A binder for this site on an acetyltransferase family protein from Alphaproteobacteria faces a mixed chemical problem. An exposed strand edge offers backbone hydrogen bonds, while the surfaces on either side mingle hydrophobic and charged groups. Covering them means displacing water without leaving polar atoms short of partners.

Target sequence: MFTAESDNQEILGFVIGKLMPALEVYNPGGLTLMIDDFCVQSENLWQSVGAKLIEETKAAAKARGATQILIVCGAHDHPKRKFLSEQNLQVASEWFVGGIA

The starting design is an 88-residue minibinder: MIKIVPIDFGGGGGVKQLMMKVKKMKVELKNNLSPVAKELIKKLFEEFEKKLEKAKNLPPEEQQEKLIKAFRKFLKALFKIKQQQEQQ

Predicted complex (target, then binder):
Amino acid sequence: MFTAESDNQEILGFVIGKLMPALEVYNPGGLTLMIDDFCVQSENLWQSVGAKLIEETKAAAKARGATQILIVCGAHDHPKRKFLSEQNLQVASEWFVGGIA
Amino acid sequence: MIKIVPIDFGGGGGVKQLMMKVKKMKVELKNNLSPVAKELIKKLFEEFEKKLEKAKNLPPEEQQEKLIKAFRKFLKALFKIKQQQEQQ
């Protein structure tokens, strides 16, 4: 886990990930950095705080043998989705949910 | 300036590290927050501190999972309070 902190020790964002084997549907080899939680305090911080968080966690994972990154993004989190598309990432899959009546 | 800080919940020191971080965060509360937001954040800190107190009696391996879950929930709630104030 990494946090992004201001000079006042205010937490501006965080990222949580783990290393796992690559999913066959996306990539047949290597380790994948799976990021299942990645948040910034406000949407105007994605380009600054978000960029620093993703760079640092990618570097740490690469040092441990990761060759791929996979990031979960909520369907309605438009600022995060826009940021991720600008990070040389593309949509790999979508999850659809509904009740069973 | 933005610092990227690794958080290591392993080794049994995670509760102490988070308690120290919470104390520093309480000191740095800003006057730019509304009285309602300050009260909500105060309650959020109190709830998180109770979770930390419960966790310190667990084996170190169990502490890591509980601390990660509690800390991410705390941060998301804190961000939501601040975001709602900024949208007004």

The binder pairs its first strand with the target's edge and brings its first and third helices against the neighboring surface. All structures and binding effects described here are computed, and none is measured. Each mutant alters the binder and is compared with the current lead, initially the starting design.

## Mutant 1

What does I4->Q/L75->E do in the strand and third helix?

Result: Predicted affinity decreases sharply. In the lead, I4 sits among target F2, A4, K52, L53 and E56, while L75 covers target I11 and F14. The mutant cannot be placed reliably, so its contacts are unknown. Polar groups probably suit these largely hydrophobic patches poorly.

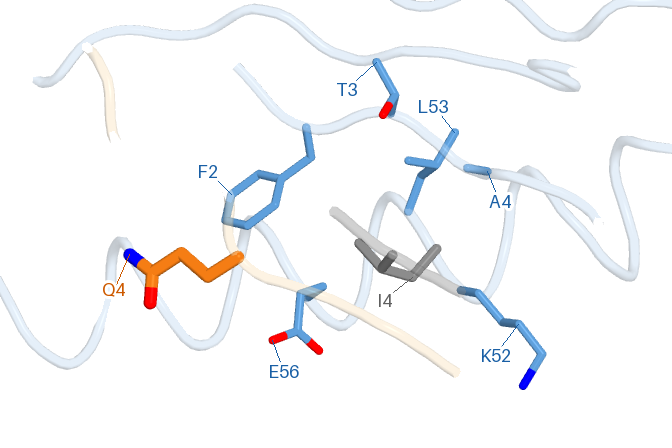
I4->Q laid onto the earlier pose, with the old side chain gray, the new one orange, and target F2, A4, K52, L53 and E56 blue. Dashes in these pictures mark polar contacts in a single prediction; the discussion ignores those that don't recur across predictions.

## Mutant 2

Does I2->V, in the N-terminal loop, matter?

Result: The ranking is about the same, and the lead stays. I2 touches target K52, and valine adds target A4 and V49. Binder M1 also gains hydrogen bonds with target D7, but these additions bring no evident advantage.

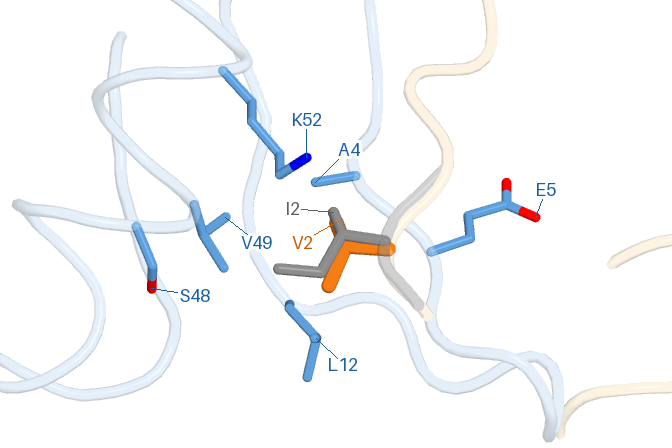
I2->V beside target A4, V49 and K52.

## Mutant 3

How does K24->S/K30->L fare in the first helix?

Result: Predicted affinity is essentially unchanged. Serine replaces the lysine's contact with target Q9 by a hydrogen bond, plausibly an even trade. Neither residue at binder position 30 consistently reaches the target.

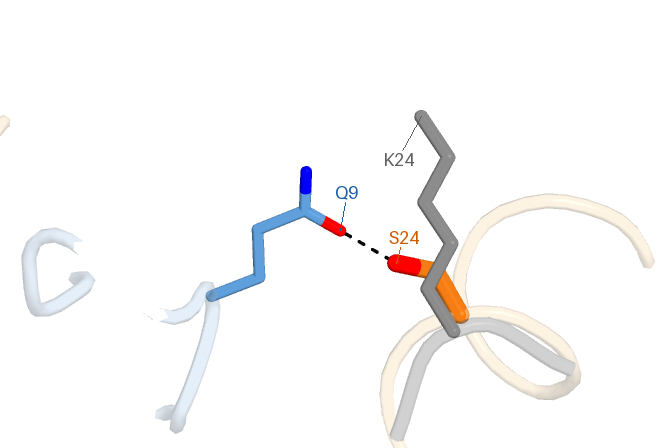
K24->S beside target Q9.

## Mutant 4

What follows from L75->F/E86->Q in the third helix?

Result: This mutant ranks worse. F75 still meets target I11 and F14, but binder R72 loses contact with target F14 and I16. Position 86 remains peripheral. The larger ring may crowd its neighbors, although the two changes are not separated.

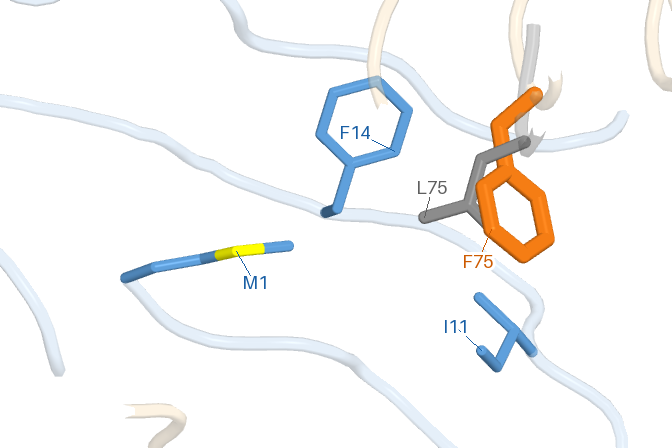
L75->F with target M1, I11 and F14.

## Mutant 5

How does V5->L/L75->Q compare?

Result: The pair is strongly disfavored by the calculation. L5 preserves the backbone bond to target T3 and the contact with target E5. Q75 stays against target I11 and F14, which lose their contacts with binder M25 and R72, respectively. Burying an amide on this hydrophobic patch is a likely cost, echoing mutant 1.

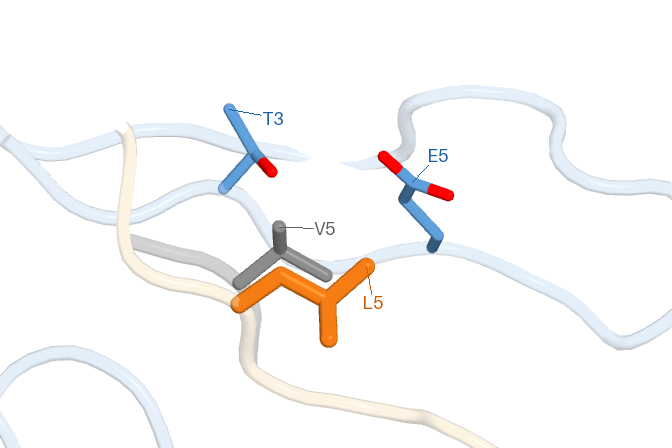
V5->L with target T3 and E5.

## Mutant 6

What is the effect of I4->R/P6->V on the strand?

Result: It is predicted to diminish binding. R4 forms a salt bridge with target E56 but gives up target F2, A4, K52 and L53. V6 touches target F2 as proline does. An ion pair seems poor compensation for the lost hydrophobic packing.

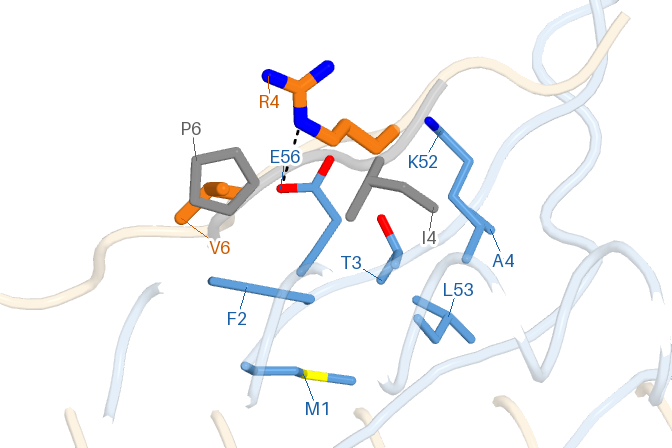
I4->R/P6->V with target F2, A4, K52, L53 and E56.

## Mutant 7

What happens with E28->A/I68->E, in the first and third helices?

Result: Predicted affinity increases, and this mutant becomes the current lead. Binder position 28 shifts its contact from target N8 to E10. E68 rests against target I16, which isoleucine only grazes. Removing a negative charge beside an acidic target loop may help, as may the closer contact at 68, but neither change is tested alone.

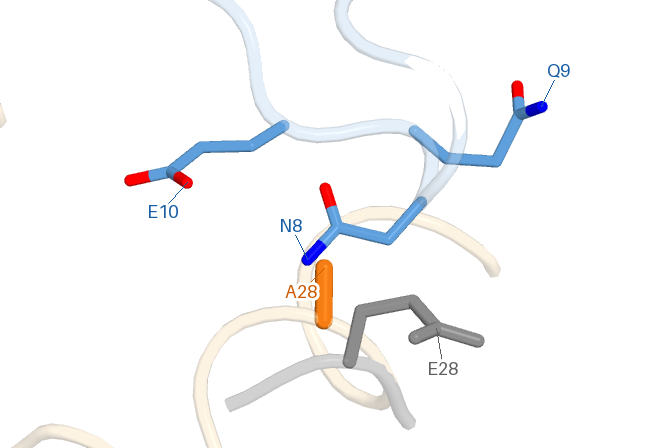
E28->A beside target N8, Q9 and E10.

## Mutant 8

How does I7->Y/L75->V affect the strand and third helix?

Result: The mutant is predicted to bind more tightly, and both changes carry forward. Y7 keeps the backbone bond to target M1 and the contact with target T3, and adds a hydrogen bond to target E5. Binder K21 gains a bond to the backbone of target Q9. V75 still touches target I11 and F14, though binder F79 loses the latter.

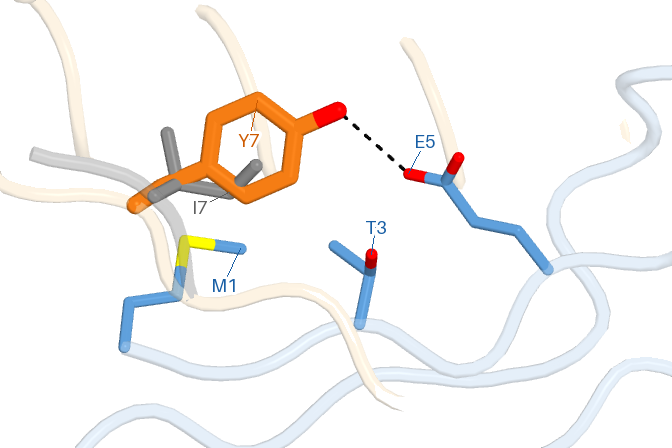
I7->Y with target M1, T3 and E5.

## Mutant 9

What does V75->L do by itself?

Result: It is predicted to boost binding, giving a new lead. Both side chains meet target I11 and F14, but with leucine, binder F79 regains target F14. The longer side chain probably fills this space better. This design differs from mutant 7 only by Y7, so the tyrosine earns credit of its own.

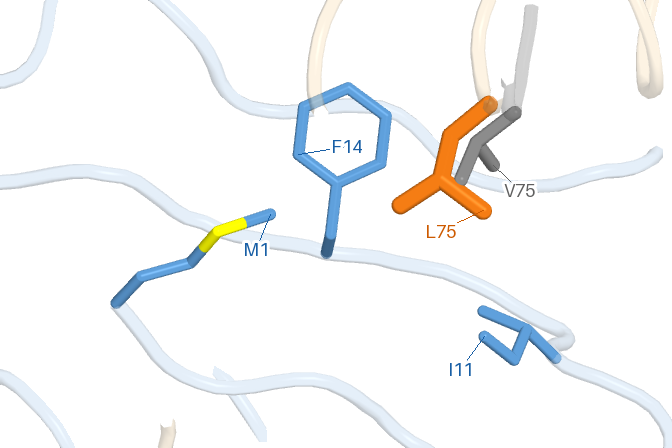
V75->L with target M1, I11 and F14.

## Mutant 10

Where does I2->F/R72->N stand?

Result: It ranks about level with the lead and is not kept. F2 extends the loop's contacts to target S48 and V49. In the third helix, N72 loses target F14 and exchanges a salt bridge to target D37 for a hydrogen bond. The effects may cancel, or both may be small.

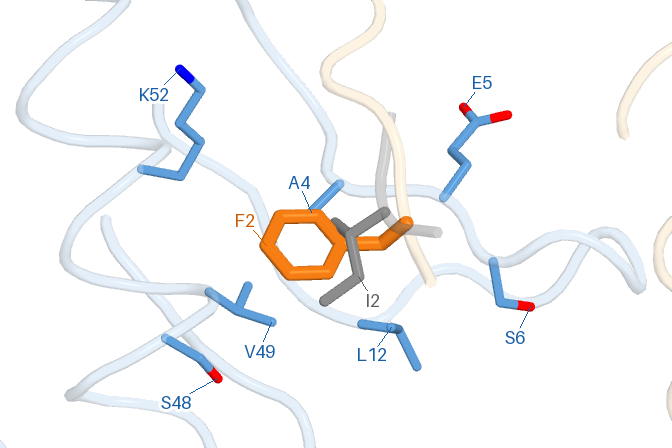
I2->F among target A4, L12, S48, V49 and K52.

## Mutant 11

How does the strand respond to V5->H?

Result: The design is predicted to bind more weakly. Histidine retains the backbone bond to target T3 and the contact with target E5, so its own contacts do not explain the drop. Binder K21 stops packing against target E5, hinting at a disturbed neighbor, and histidine also favors strands less than valine does.

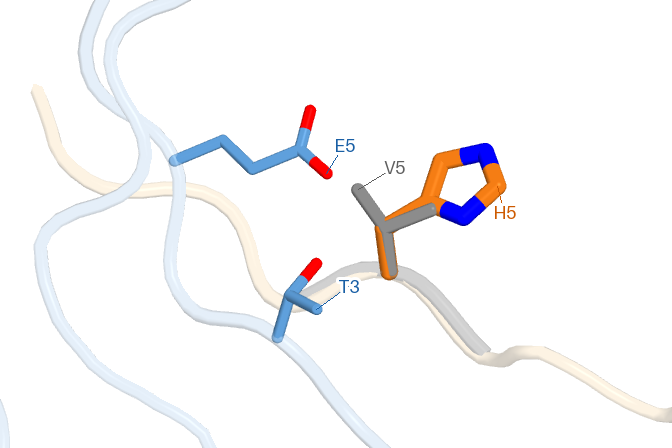
V5->H with target T3 and E5.

## Mutant 12

What comes of P6->Y/L75->I?

Result: The calculation shows no clear preference, so the lead stands. Y6 lies against target F2 as proline does, and I75 keeps target I11 and F14. An aliphatic side chain of leucine's size appears acceptable at 75, at least in this pairing.

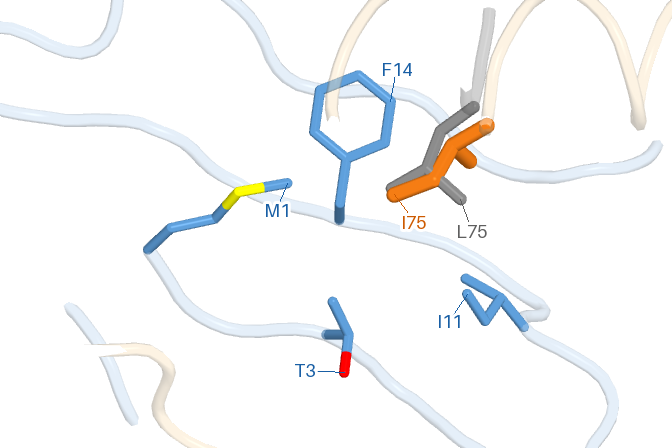
L75->I with target M1, T3, I11 and F14.

## Mutant 13

What does F79->W/E86->M do along the third helix?

Result: Predicted affinity decreases. W79 keeps the phenylalanine's contacts with target I11, L12, G13, F14, C39, V40 and Q41, even adding a hydrogen bond to the I11 backbone. However, binder K82 loses target Q41, and position 86 loses its faint contact with target Q41 and S42. The indole may be too bulky, though M86 could share the blame.

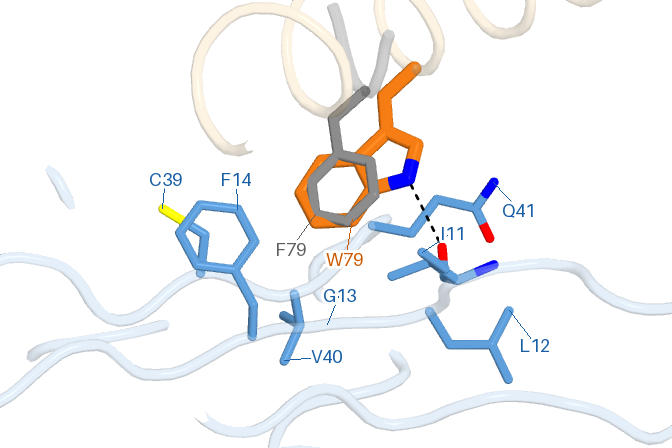
F79->W among target I11, G13, F14, C39 and Q41.

## Mutant 14

How does I4->L/Y7->I fare?

Result: It ranks far worse. L4 no longer reaches target F2, I7 cannot hydrogen-bond to target E5, and binder K21 loses its bonds to target Q9. Removing the tyrosine undoes an earlier gain, and leucine's different branching may add to the cost.

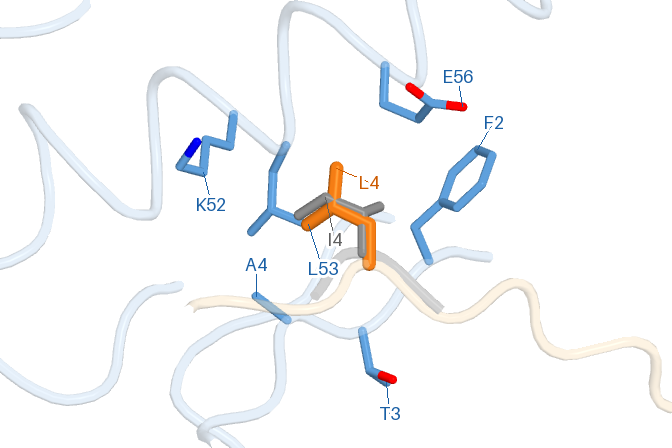
I4->L among target F2, A4, K52, L53 and E56.

## Mutant 15

What happens when K21->G/E68->D shortens two helical residues?

Result: The pair is predicted to diminish binding greatly. Glycine gives up the lysine's salt bridge to target E5, hydrogen bonds to target Q9 and contact with target I11. D68 loses target I16 and the salt bridge that E68 makes with target K18 in the lead. Either loss could matter, and glycine may also loosen the helix.

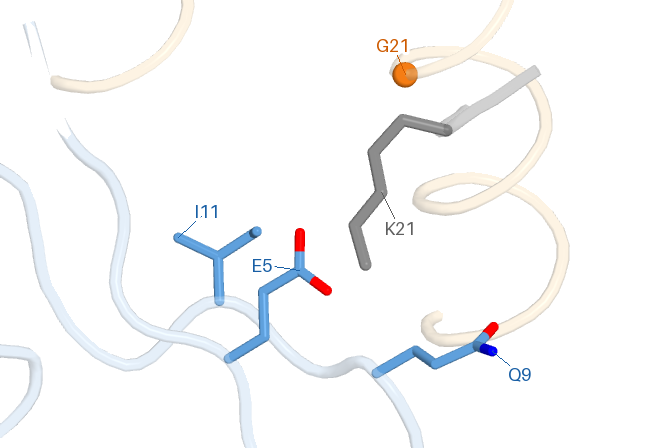
K21->G with target E5, Q9 and I11.

## Mutant 16

How does I4->V/M25->N compare?

Result: Much weaker binding is predicted. The smaller V4 loses target A4 and L53. In the first helix, N25 still touches target I11 and bonds to the backbone of target Q9, while binder K21 loses its bonds to that residue. An underfilled pocket and a disrupted polar network are both plausible causes.

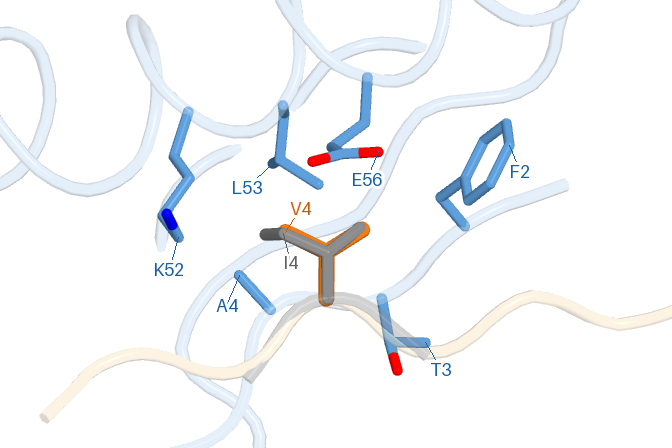
I4->V among target F2, A4, K52, L53 and E56.

## Mutant 17

What does M1->A/I2->V do at the binder's N-terminus?

Result: Predicted affinity holds roughly steady, and the lead is retained. Either residue at position 1 only brushes target E5, S6 and D7. V2 loses target L12 but keeps target A4 and K52. As in mutant 2, this end seems tolerant.

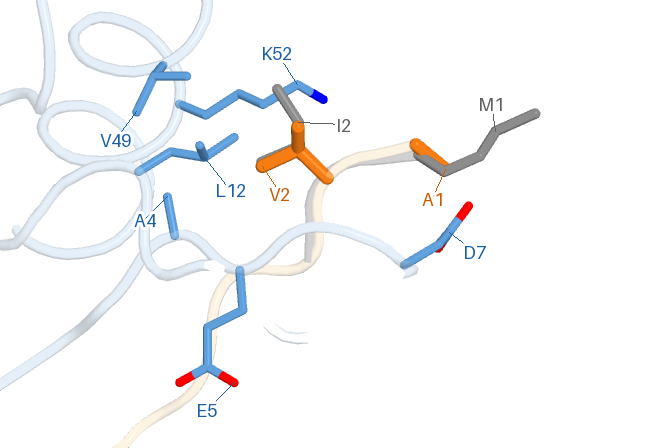
M1->A/I2->V near target A4, E5, D7, L12 and K52.

## Mutant 18

What is the effect of K21->L alone?

Result: The calculation strongly disfavors it. Leucine keeps the contact with target I11 but cannot form the salt bridge to target E5 or the hydrogen bonds to target Q9. Binder F71 also loses target I11. Since leucine suits helices well, the missing ammonium group is the likeliest explanation, which fits mutant 15 too.

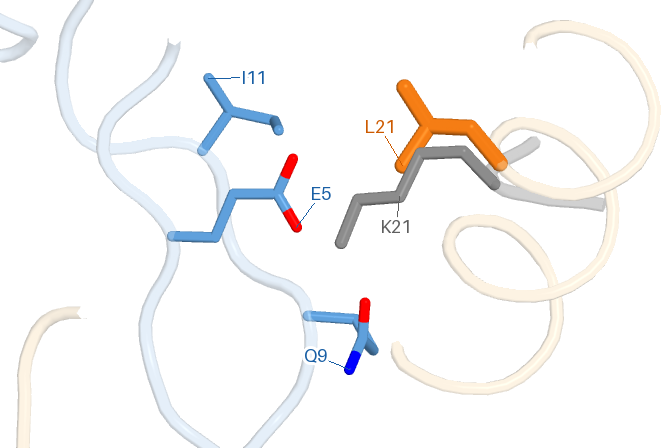
K21->L with target E5, Q9 and I11.

## Mutant 19

Where does Y7->N/L75->I stand?

Result: It ranks worse. N7 keeps the backbone bond to target M1, but its side chain bonds to target T3 instead of E5. Binder F9 loses target M1, and binder K21 loses its bond to the target Q9 backbone. I75 retains the leucine's contacts and is tolerated in mutant 12, so suspicion falls mainly on the loss of tyrosine.

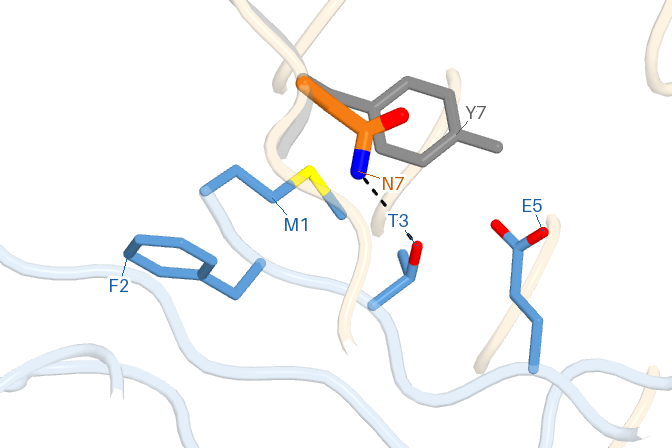
Y7->N with target M1, F2, T3 and E5.

## What the target asks of a binder

The best design overall is mutant 9: MIKIVPYDFGGGGGVKQLMMKVKKMKVALKNNLSPVAKELIKKLFEEFEKKLEKAKNLPPEEQQEKLEKAFRKFLKALFKIKQQQEQQ

It carries I7->Y/E28->A/I68->E, ranks far better than the start, and has a confidently predicted interface.

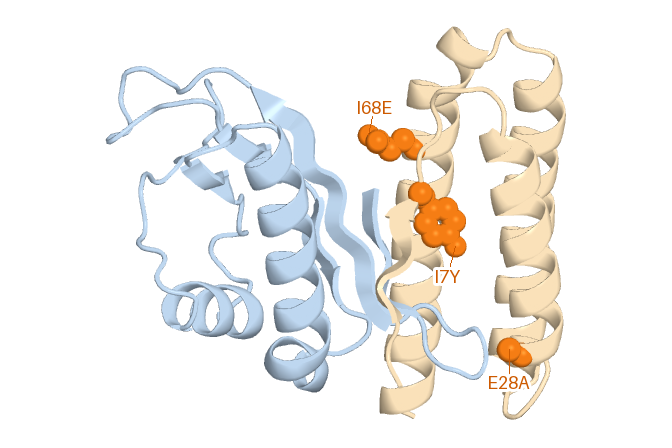
The final complex, with the target pale blue, the binder pale orange, and side chains that differ from the start as orange spheres.

The predictions favor a binder strand whose positions 3, 5 and 7 pair with the backbone of target E5, T3 and M1. They prefer isoleucine at 4, between the target's strand and helix, and valine over histidine at 5. Every mutant replacing I4 ranks lower, although each carries a second change. On the third helix, they favor a medium aliphatic residue at 75, such as leucine, over target I11 and F14, with phenylalanine beside it at 79.

Around this hydrophobic center, the clearest polar preferences are tyrosine at binder position 7 and lysine at 21. Both engage target E5, and the lysine also holds target Q9. Alanine at 28 and glutamate at 68 are favored as a pair, with the glutamate reaching target K18. Binder positions 1, 2, 24 and 30 appear more forgiving.

The predictions argue against polar residues at 4 or 75, larger aromatic residues at 75 or 79, and removing the charge at 21. A new hydrogen bond or salt bridge is unlikely to help if it costs good packing or displaces an existing partner.